Researcher: The target is an addiction module antitoxin from Coriobacteriia, possibly one domain of the full protein, and the binder is a 94-residue minibinder. Here are the two starting sequences.

Target: MTSGAAKQLQSLDRKTLLLVSELIERLDGCENPCMLPNAKKLQGVKNGWRWRSGTYRVLGTVDGSRITIEVFKIGHRRDVYRGL

Starting binder: HILVEQRSVRVGGETIQLRVVRDPRRRYPYRAVLSFFREVGGSQVLDRIVLIPKRSARSIAREVREALREFVPRNAELRRRALREFRRMLRRVQ

Co-folded model of the target and the binder:
Amino acid sequence: MTSGAAKQLQSLDRKTLLLVSELIERLDGCENPCMLPNAKKLQGVKNGWRWRSGTYRVLGTVDGSRITIEVFKIGHRRDVYRGL
Amino acid sequence: HILVEQRSVRVGGETIQLRVVRDPRRRYPYRAVLSFFREVGGSQVLDRIVLIPKRSARSIAREVREALREFVPRNAELRRRALREFRRMLRRVQ
């Protein structure tokens, strides 16, 4: 786990910060983020994945070893999926 | 367990940060974290994070170059300065 990434997220609203920080910590402890129990593959999105944390969902892509996270303010499940 | 190098580049209202972490216990001992920020109403807002786990620091430089090309298509000054500064930084990691 890298505390440096958590520090860089300080300017985000607190809910988004906690979500992204939690995902980063899980990635540090996990060889394959797609195998995490909170991960789900997105239909219709190439290499698309969603990770759940409470009522929040983080959307991104996994292509080989590269993971791209699109940071969204997650308060409504419908809006999160539309951004993909 | 970690060597950490960090550098940020800002042009206009956009900022890119590269952080490199090393943990020899992992299958991919190096991890680059690119963070893309834009300024909104005087505050920095994080748009995108790119995580790049690699076996060697050399491979990080190529992936960083590709990510900058993909995610900074319109701000050529930012892309050029980020490439220059991050390449300099990554030589220190190697």

How does the starting design sit?

Modeller: Its strand 4 lies along the target strand spanning Arg66 to Val71. Binder residues Asp47, Ile49 and Leu51 pair backbone to backbone with target Val71, Ile69 and Ile67, and Leu51 also rests against target Leu27. Around that core are charged contacts: binder Arg27 with target Glu31, Arg31 with Asp28, Arg48 with Glu70, and binder Glu70 with target Arg66. Binder Arg26 hydrogen-bonds to the backbone of target Asp28. All of this, structures and rankings alike, is calculated by a model that judges predicted interfaces; nothing has been measured, so real binding remains unknown.

Researcher: Start at the end of strand 4, where binder Pro53 sits against target Ser65. What does p.Pro53Asn do?

Modeller: It comes out level with the starting design in the prediction. Pro53 makes a backbone hydrogen bond to Ser65 and touches it. Asn53 keeps the backbone bonding, but its side chain gains no listed partner. A short polar group probably adds little here. The starting design stays the running best.

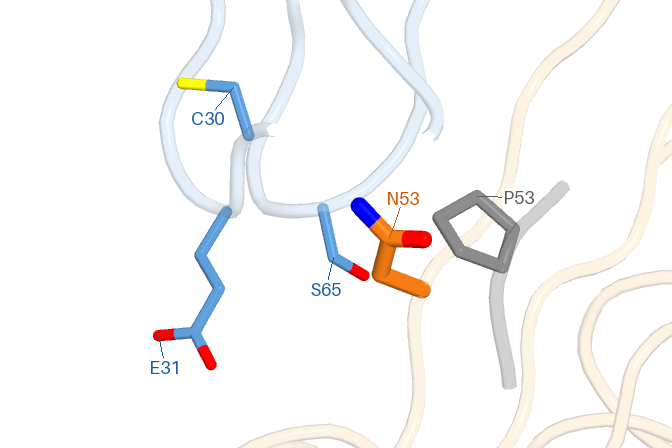
Close-up of p.Pro53Asn, with the old side chain in gray, the new one in orange and target residues Cys30, Glu31 and Ser65 in blue. Throughout, dashed lines are the polar contacts of just the one model drawn; the text goes by what most predictions agree on, which may be fewer bonds.

Researcher: The next candidate combines three substitutions: p.Arg31His on strand 3, with p.Arg48Glu and p.Leu51Val on strand 4. How does it rank?

Modeller: It is a much poorer predicted binder. Before the change, Arg31 and Arg48 form salt bridges with target Asp28 and Glu70, while Leu51 covers Leu27 and Ile67. The model can't place the variant reliably, so its new contacts can't be read. Glu48 would put a negative charge near target Glu70, a likely problem, but the three effects can't be separated. The running best is unchanged.

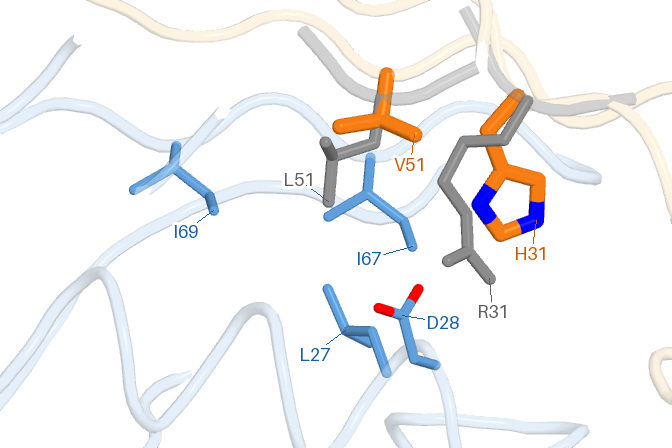
Close-up of p.Leu51Val and p.Arg31His, with the variant laid onto the earlier design's pose, near target Leu27, Asp28, Ile67 and Ile69.

Researcher: What about p.Arg19Lys on strand 2, p.Arg26Tyr in the loop and p.Glu63Tyr on the helix, made together?

Modeller: Predicted affinity decreases. Arg19 has no steady target contact to lose, and Glu63 only grazes target Arg66. Arg26 has more at stake, with its hydrogen bond to the Asp28 backbone and its contact with Gly29. Tyrosine lacks arginine's positive charge, which may matter beside Asp28. The variant's pose is again unreliable, and the blame can't be assigned to one substitution. None is carried forward.

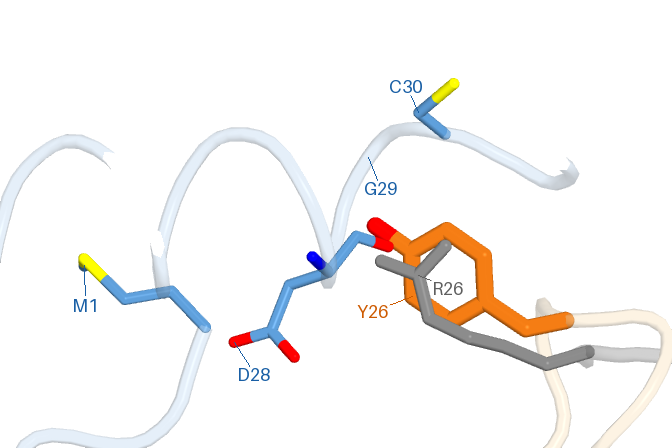
Close-up of p.Arg26Tyr, with the variant laid onto the earlier design's pose, near target Met1, Asp28, Gly29 and Cys30.

Researcher: Now p.Gln6Arg on strand 1, p.Phe37Leu on strand 3 and p.Leu46Met on strand 4. Does that trio help?

Modeller: No, it falls far behind in the prediction. Only Leu46 touches the target beforehand, resting against Val71; Gln6 and Phe37 have no steady contact. With no dependable pose for the variant, the contacts don't explain so large a drop, nor show which change causes it. The starting design still leads.

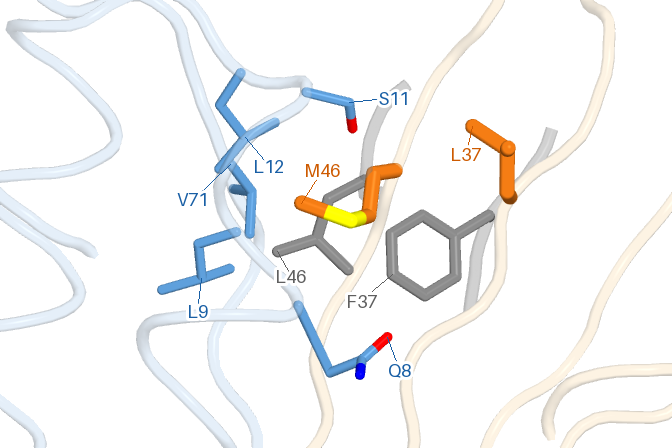
Close-up of p.Leu46Met and p.Phe37Leu, with the variant laid onto the earlier design's pose, near target Gln8, Leu9, Ser11, Leu12 and Val71.

Researcher: Take one substitution alone, p.Ile52Gln on strand 4. Ile52 makes only slight contact with target Arg66. Is it tolerant?

Modeller: Apparently not: this is a much poorer predicted binder. The old contact is too small to account for the loss, and the variant has no trustworthy pose to inspect. Replacing a greasy side chain with a polar one may be costly here, though the listed contacts don't show how. Ile52 stays.

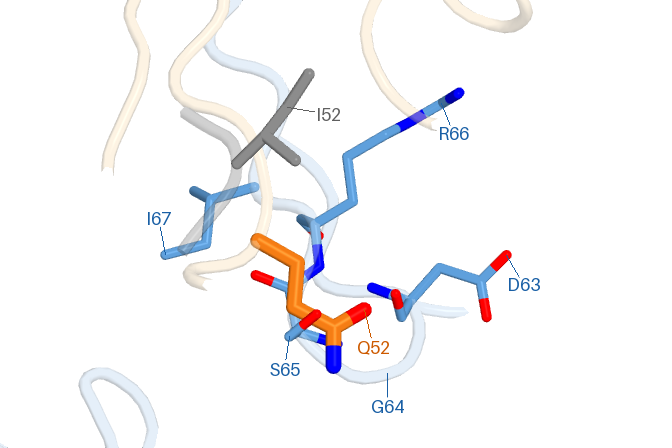
Close-up of p.Ile52Gln, with the variant laid onto the earlier design's pose, near target Asp63, Gly64, Ser65, Arg66 and Ile67.

Researcher: The next candidate carries p.His1Ser at the loose N-terminus, p.Val33Phe on strand 3 and p.Asp47Ser on strand 4. What happens?

Modeller: It comes out ahead in the prediction, by a plain margin. His1 has no steady target contact, and neither does Ser1. Val33 has none either, but Phe33 reaches target Ile24, a greasy match that may help. Ser47 keeps Asp47's backbone pairing with Val71 and also touches Phe72, as does the unchanged binder Val45. The gain belongs to the trio, since no single change is isolated. All three are carried forward in the new running best.

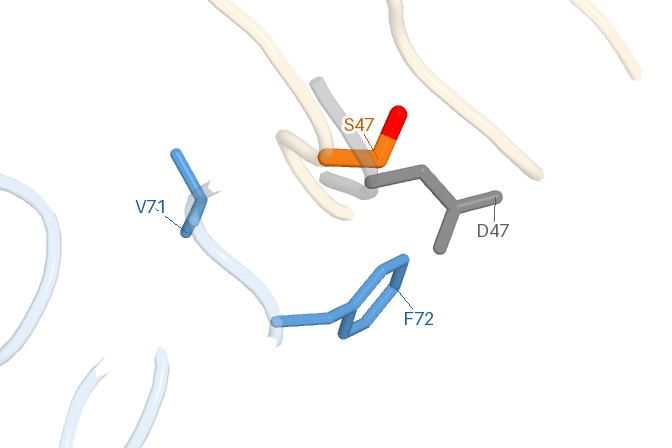
Close-up of p.Asp47Ser, with target residues Val71 and Phe72.

Researcher: On that background, try p.Ser43Gln, p.Leu46Phe and p.Arg48His, all on strand 4. Do they fit?

Modeller: Predicted affinity decreases sharply. In the running best, Ser43 hydrogen-bonds to target Gln10, Leu46 rests against Leu17 and Val71, and Arg48 bridges to Glu70. The variant can't be placed with confidence, so which of these survive is unclear. Histidine is shorter than arginine and less reliably charged, a possible weakness opposite Glu70, but the other two changes could contribute as well. The running best holds.

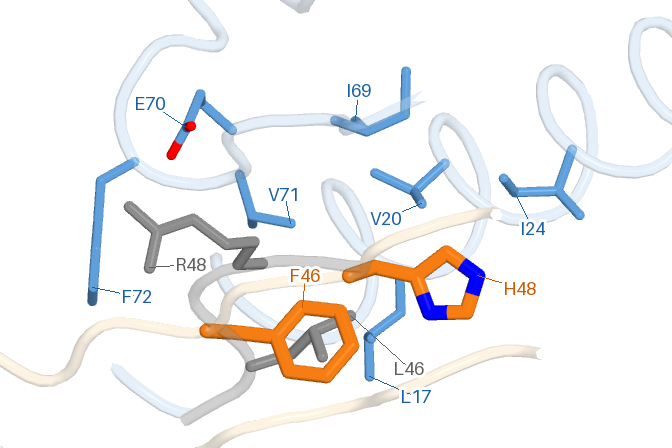
Close-up of p.Leu46Phe and p.Arg48His, with the variant laid onto the earlier design's pose, near target Leu17, Val20, Ile24, Ile69, Glu70, Val71 and Phe72.

Researcher: Glu63, on the helix, was changed earlier in a group. What does p.Glu63Lys do alone?

Modeller: It is a poorer predicted binder. Glu63 grazes target Arg66, whereas Lys63 has no steady contact. The whole pose shifts too, and contacts from Ser43, Val45 and Leu46 to target Gln10, Phe72 and Leu17 disappear. Placing a positive charge near Arg66 is a plausible cause. Glu63 is retained.

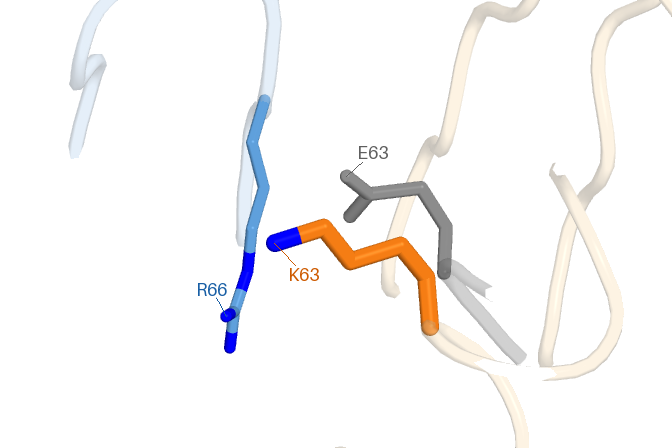
Close-up of p.Glu63Lys, with target residue Arg66.

Researcher: And p.Arg26Asn, in the loop facing target Asp28?

Modeller: This one also lands behind in the prediction. Arg26's side chain hydrogen-bonds to the Asp28 backbone; Asn26 makes only a slight contact there. The pose moves, costing Ser43 its bond to Gln10 and Leu46 its contact with Leu17, although binder Lys54 gains a hydrogen bond to Ser65. Asparagine is probably too short to do arginine's job. Arg26 stays in the running best.

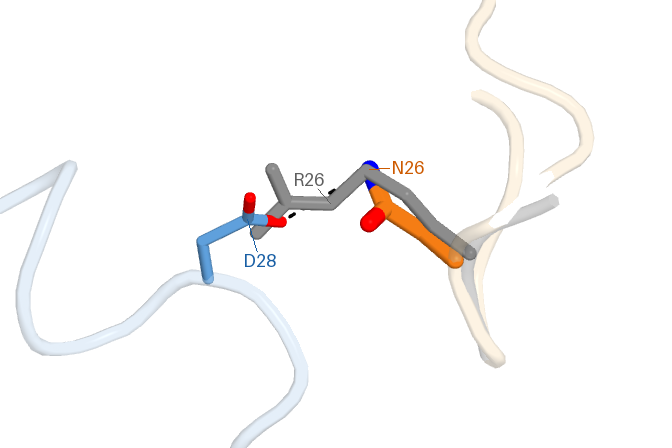
Close-up of p.Arg26Asn, with the old binder laid onto the new pose, near target Asp28.

Researcher: Leu51 sits mid-strand against Leu27 and Ile67. Could a larger ring work, as in p.Leu51Tyr?

Modeller: Predicted affinity decreases. Tyr51 keeps the backbone pairing with Ile67 and still touches that residue, but it exchanges Leu27 for Ile24. Elsewhere, Ser43 loses its bond to Gln10, and Val45 and Ser47 both lose Phe72. The bulkier, partly polar side chain seems to suit this greasy spot less well than leucine. The running best keeps Leu51.

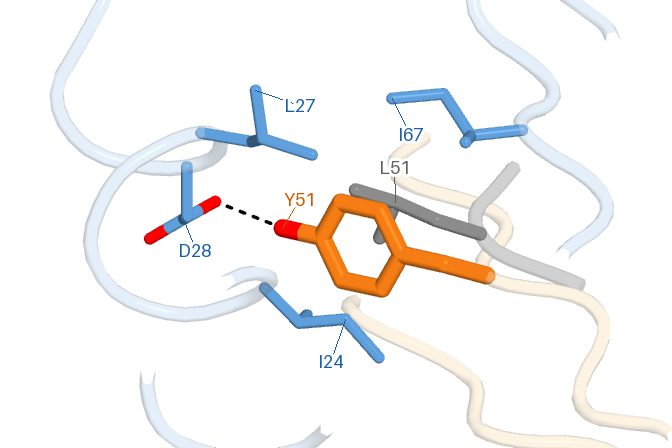
Close-up of p.Leu51Tyr, with target residues Ile24, Leu27, Asp28 and Ile67.

Researcher: What if position 51 loses its side chain altogether? The candidate joins p.Leu51Gly to p.Val45Met, also on strand 4, and p.Glu70Tyr on the helix.

Modeller: The result is a much poorer predicted binder. Beforehand, Val45 touches target Asp13 and Phe72, Leu51 covers Leu27 and Ile67, and Glu70 forms a salt bridge with Arg66. Glycine has no side chain to cover anything, and tyrosine has no negative charge to offer Arg66. Either could hurt, but there is no reliable pose, and the group can't be untangled. Nothing is carried forward.

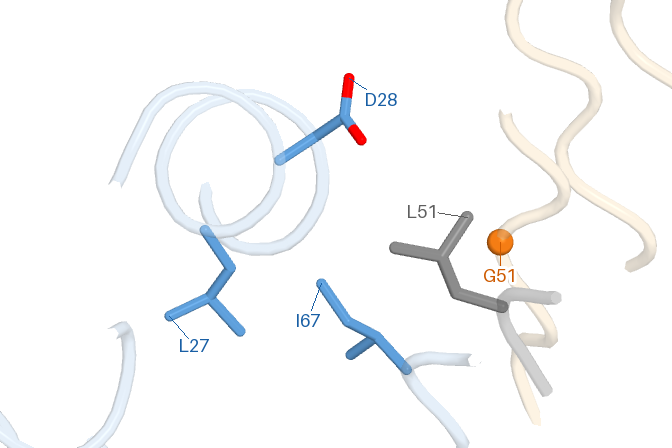
Close-up of p.Leu51Gly, with target residues Leu27, Asp28 and Ile67.

Researcher: Return to position 53, this time with a long charged side chain: p.Pro53Arg.

Modeller: Here the predicted affinity increases by a large margin. Pro53 offers only its contact and backbone bond with Ser65. Arg53 retains backbone pairing there, while its side chain hydrogen-bonds to the backbone of target Leu27, Asp28, Cys30 and Glu31 and rests against Asp28. Neighbouring Lys54 also gains a hydrogen bond to Ser65, though Ser43 loses its bond to Gln10. Arginine's length and several hydrogen-bonding groups likely explain the gain. Arg53 joins the running best.

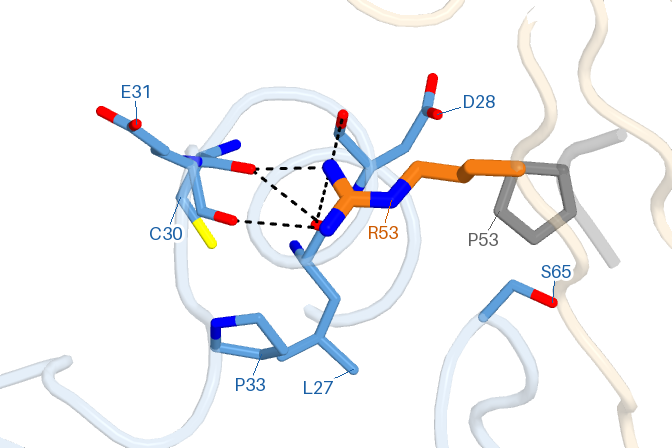
Close-up of p.Pro53Arg, with target residues Leu27, Asp28, Cys30, Glu31, Pro33 and Ser65.

Researcher: Val40, on strand 3, has no steady target contact. Does p.Val40Met reach anything?

Modeller: It makes no real difference to the predicted ranking. Met40 only just meets target Phe72, and so slight a contact probably contributes little. The running best keeps Val40.

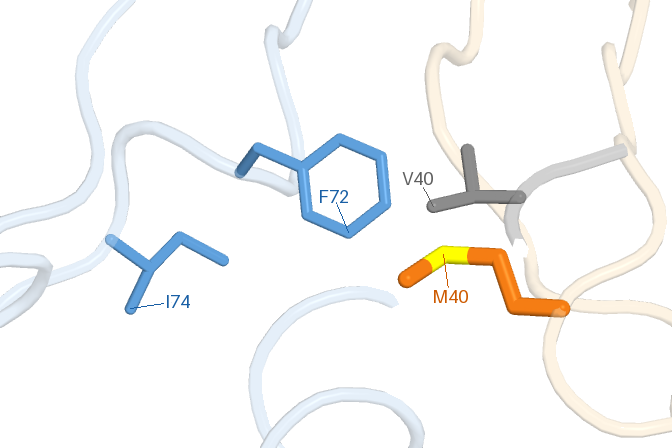
Close-up of p.Val40Met, with target residues Phe72 and Ile74.

Researcher: Next, p.Arg27Gly in the loop, p.Arg31Tyr on strand 3 and p.Leu51His on strand 4 together?

Modeller: That candidate drops far behind in the prediction. Gly27 loses the salt bridge to Glu31, and Tyr31 still touches Asp28 but without arginine's salt bridge. His51 keeps the backbone pairing with Ile67 but not Leu51's side-chain contacts with Leu27, Asp28 and Ile67. Arg53 also loses its bond to the Asp28 backbone. A new salt bridge from binder Glu63 to Arg66 doesn't make up for this. Losing two positive charges beside acidic residues is a likely factor, though the shares are unknown. All three original residues remain.

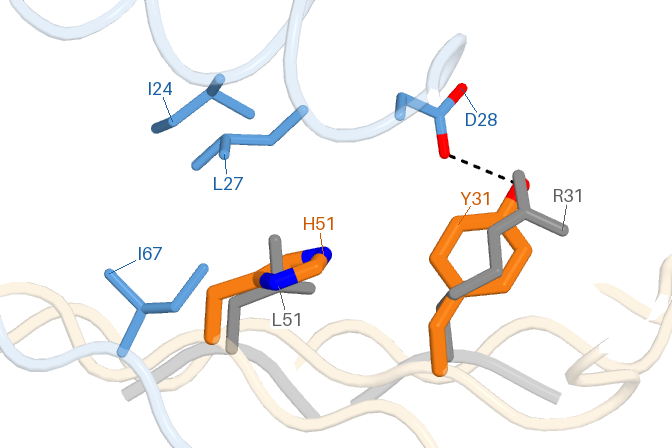
Close-up of p.Leu51His and p.Arg31Tyr, with target residues Ile24, Leu27, Asp28 and Ile67.

Researcher: Then p.Arg26Ala in the loop, p.Phe33Leu on strand 3 and p.Phe71Tyr on the helix?

Modeller: Much poorer as a predicted binder. Ala26 can't replace the side-chain hydrogen bond to the Asp28 backbone. Phe33 touches Ile24 and Asp28, while Leu33 only brushes Ile24. Phe71 rests against Arg66, and Tyr71 has no steady contact. A few contacts appear elsewhere, including a Glu63 salt bridge with Arg66, yet the ranking still falls. Lost side-chain reach is a reasonable inference, but not one that singles out a substitution. The running best stands.

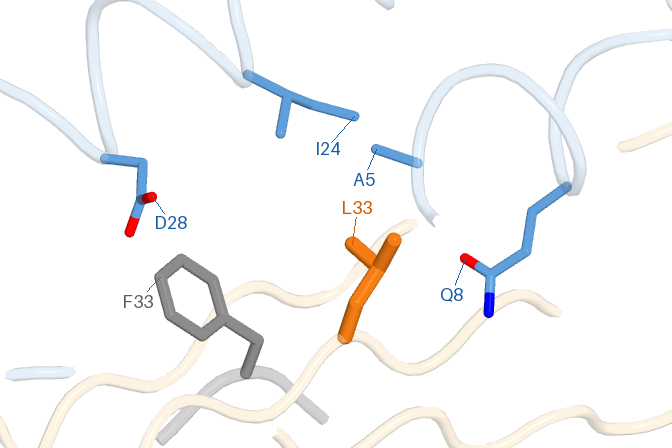
Close-up of p.Phe33Leu, with target residues Ala5, Gln8, Ile24 and Asp28.

Researcher: Binder Glu70 pairs with target Arg66. What if its charge is reversed alone, with p.Glu70Lys?

Modeller: Predicted affinity decreases by a large margin. The salt bridge is replaced by two positive charges close together, and repulsion is the probable cause. Glu63 picks up a salt bridge with Arg66, and Phe71 moves its contact from Arg66 to Thr68, but neither rescues the ranking. Glu70 is kept.

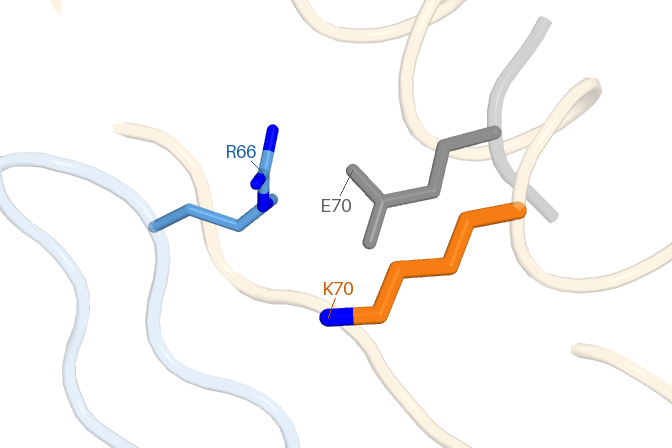
Close-up of p.Glu70Lys, with target residue Arg66.

Researcher: Can a smaller side chain that still hydrogen-bonds replace Arg53? The candidate is p.Arg53His.

Modeller: It comes out far behind in the prediction. His53 keeps the backbone pairing with Ser65 and touches that residue, but every side-chain hydrogen bond to Leu27, Asp28, Cys30 and Glu31 is gone. Leu51 also loses its contact with Asp28. Histidine is probably too short to span this patch. Arg53 stays.

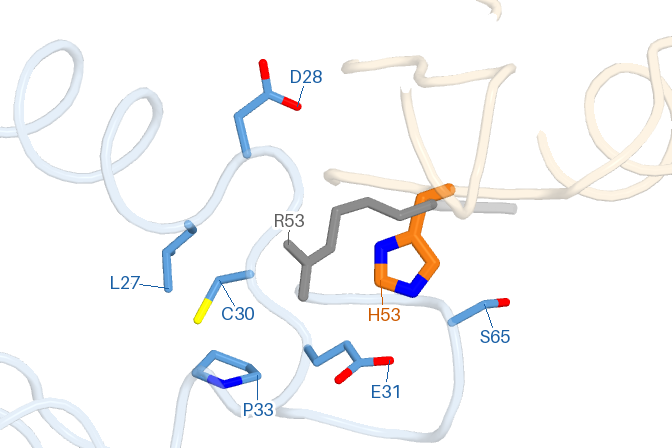
Close-up of p.Arg53His, with target residues Leu27, Asp28, Cys30, Glu31, Pro33 and Ser65.

Researcher: So which design finishes as the overall best?

Modeller: The one carrying p.His1Ser, p.Val33Phe, p.Asp47Ser and p.Pro53Arg, a far better predicted binder than the starting design.

Final binder: SILVEQRSVRVGGETIQLRVVRDPRRRYPYRAFLSFFREVGGSQVLSRIVLIRKRSARSIAREVREALREFVPRNAELRRRALREFRRMLRRVQ

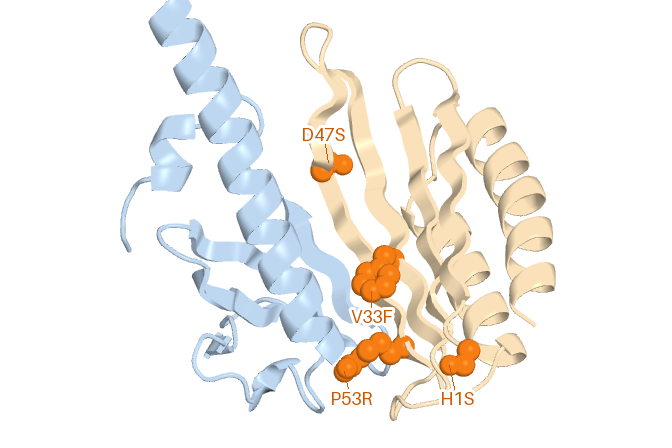
The whole final complex, with the target in pale blue, the binder in pale orange and the side chains that differ from the start as orange spheres.

Researcher: What does this target want from a binder?

Modeller: The predictions favor a strand paired along target residues Ser65 to Val71, with long positive side chains reaching the Leu27 to Glu31 stretch. Position 53 gives the clearest lesson: arginine ranks far above proline and histidine, while asparagine merely matches proline. Arg26 also matters, since asparagine alone is poorer there.

Facing target Arg66, the predictions favor acids: lysine alone is poorer at 63 and much poorer at 70. At 51, leucine suits the greasy patch of Leu27 and Ile67 better than tyrosine; valine, glycine and histidine appear only in losing groups. Ile52 should stay greasy rather than become glutamine, although the contacts leave the reason open.

Other advice is more tentative. Arg27, Arg31 and Arg48 face target acids, and Leu46 faces Leu17 and Val71, but their replacements were tested only in groups. Phe33 and Ser47 arrived together, so their separate worth is unknown. What the predictions warn against is placing like charges together, shortening the arginines that reach the target backbone, and putting polar groups in the greasy centre.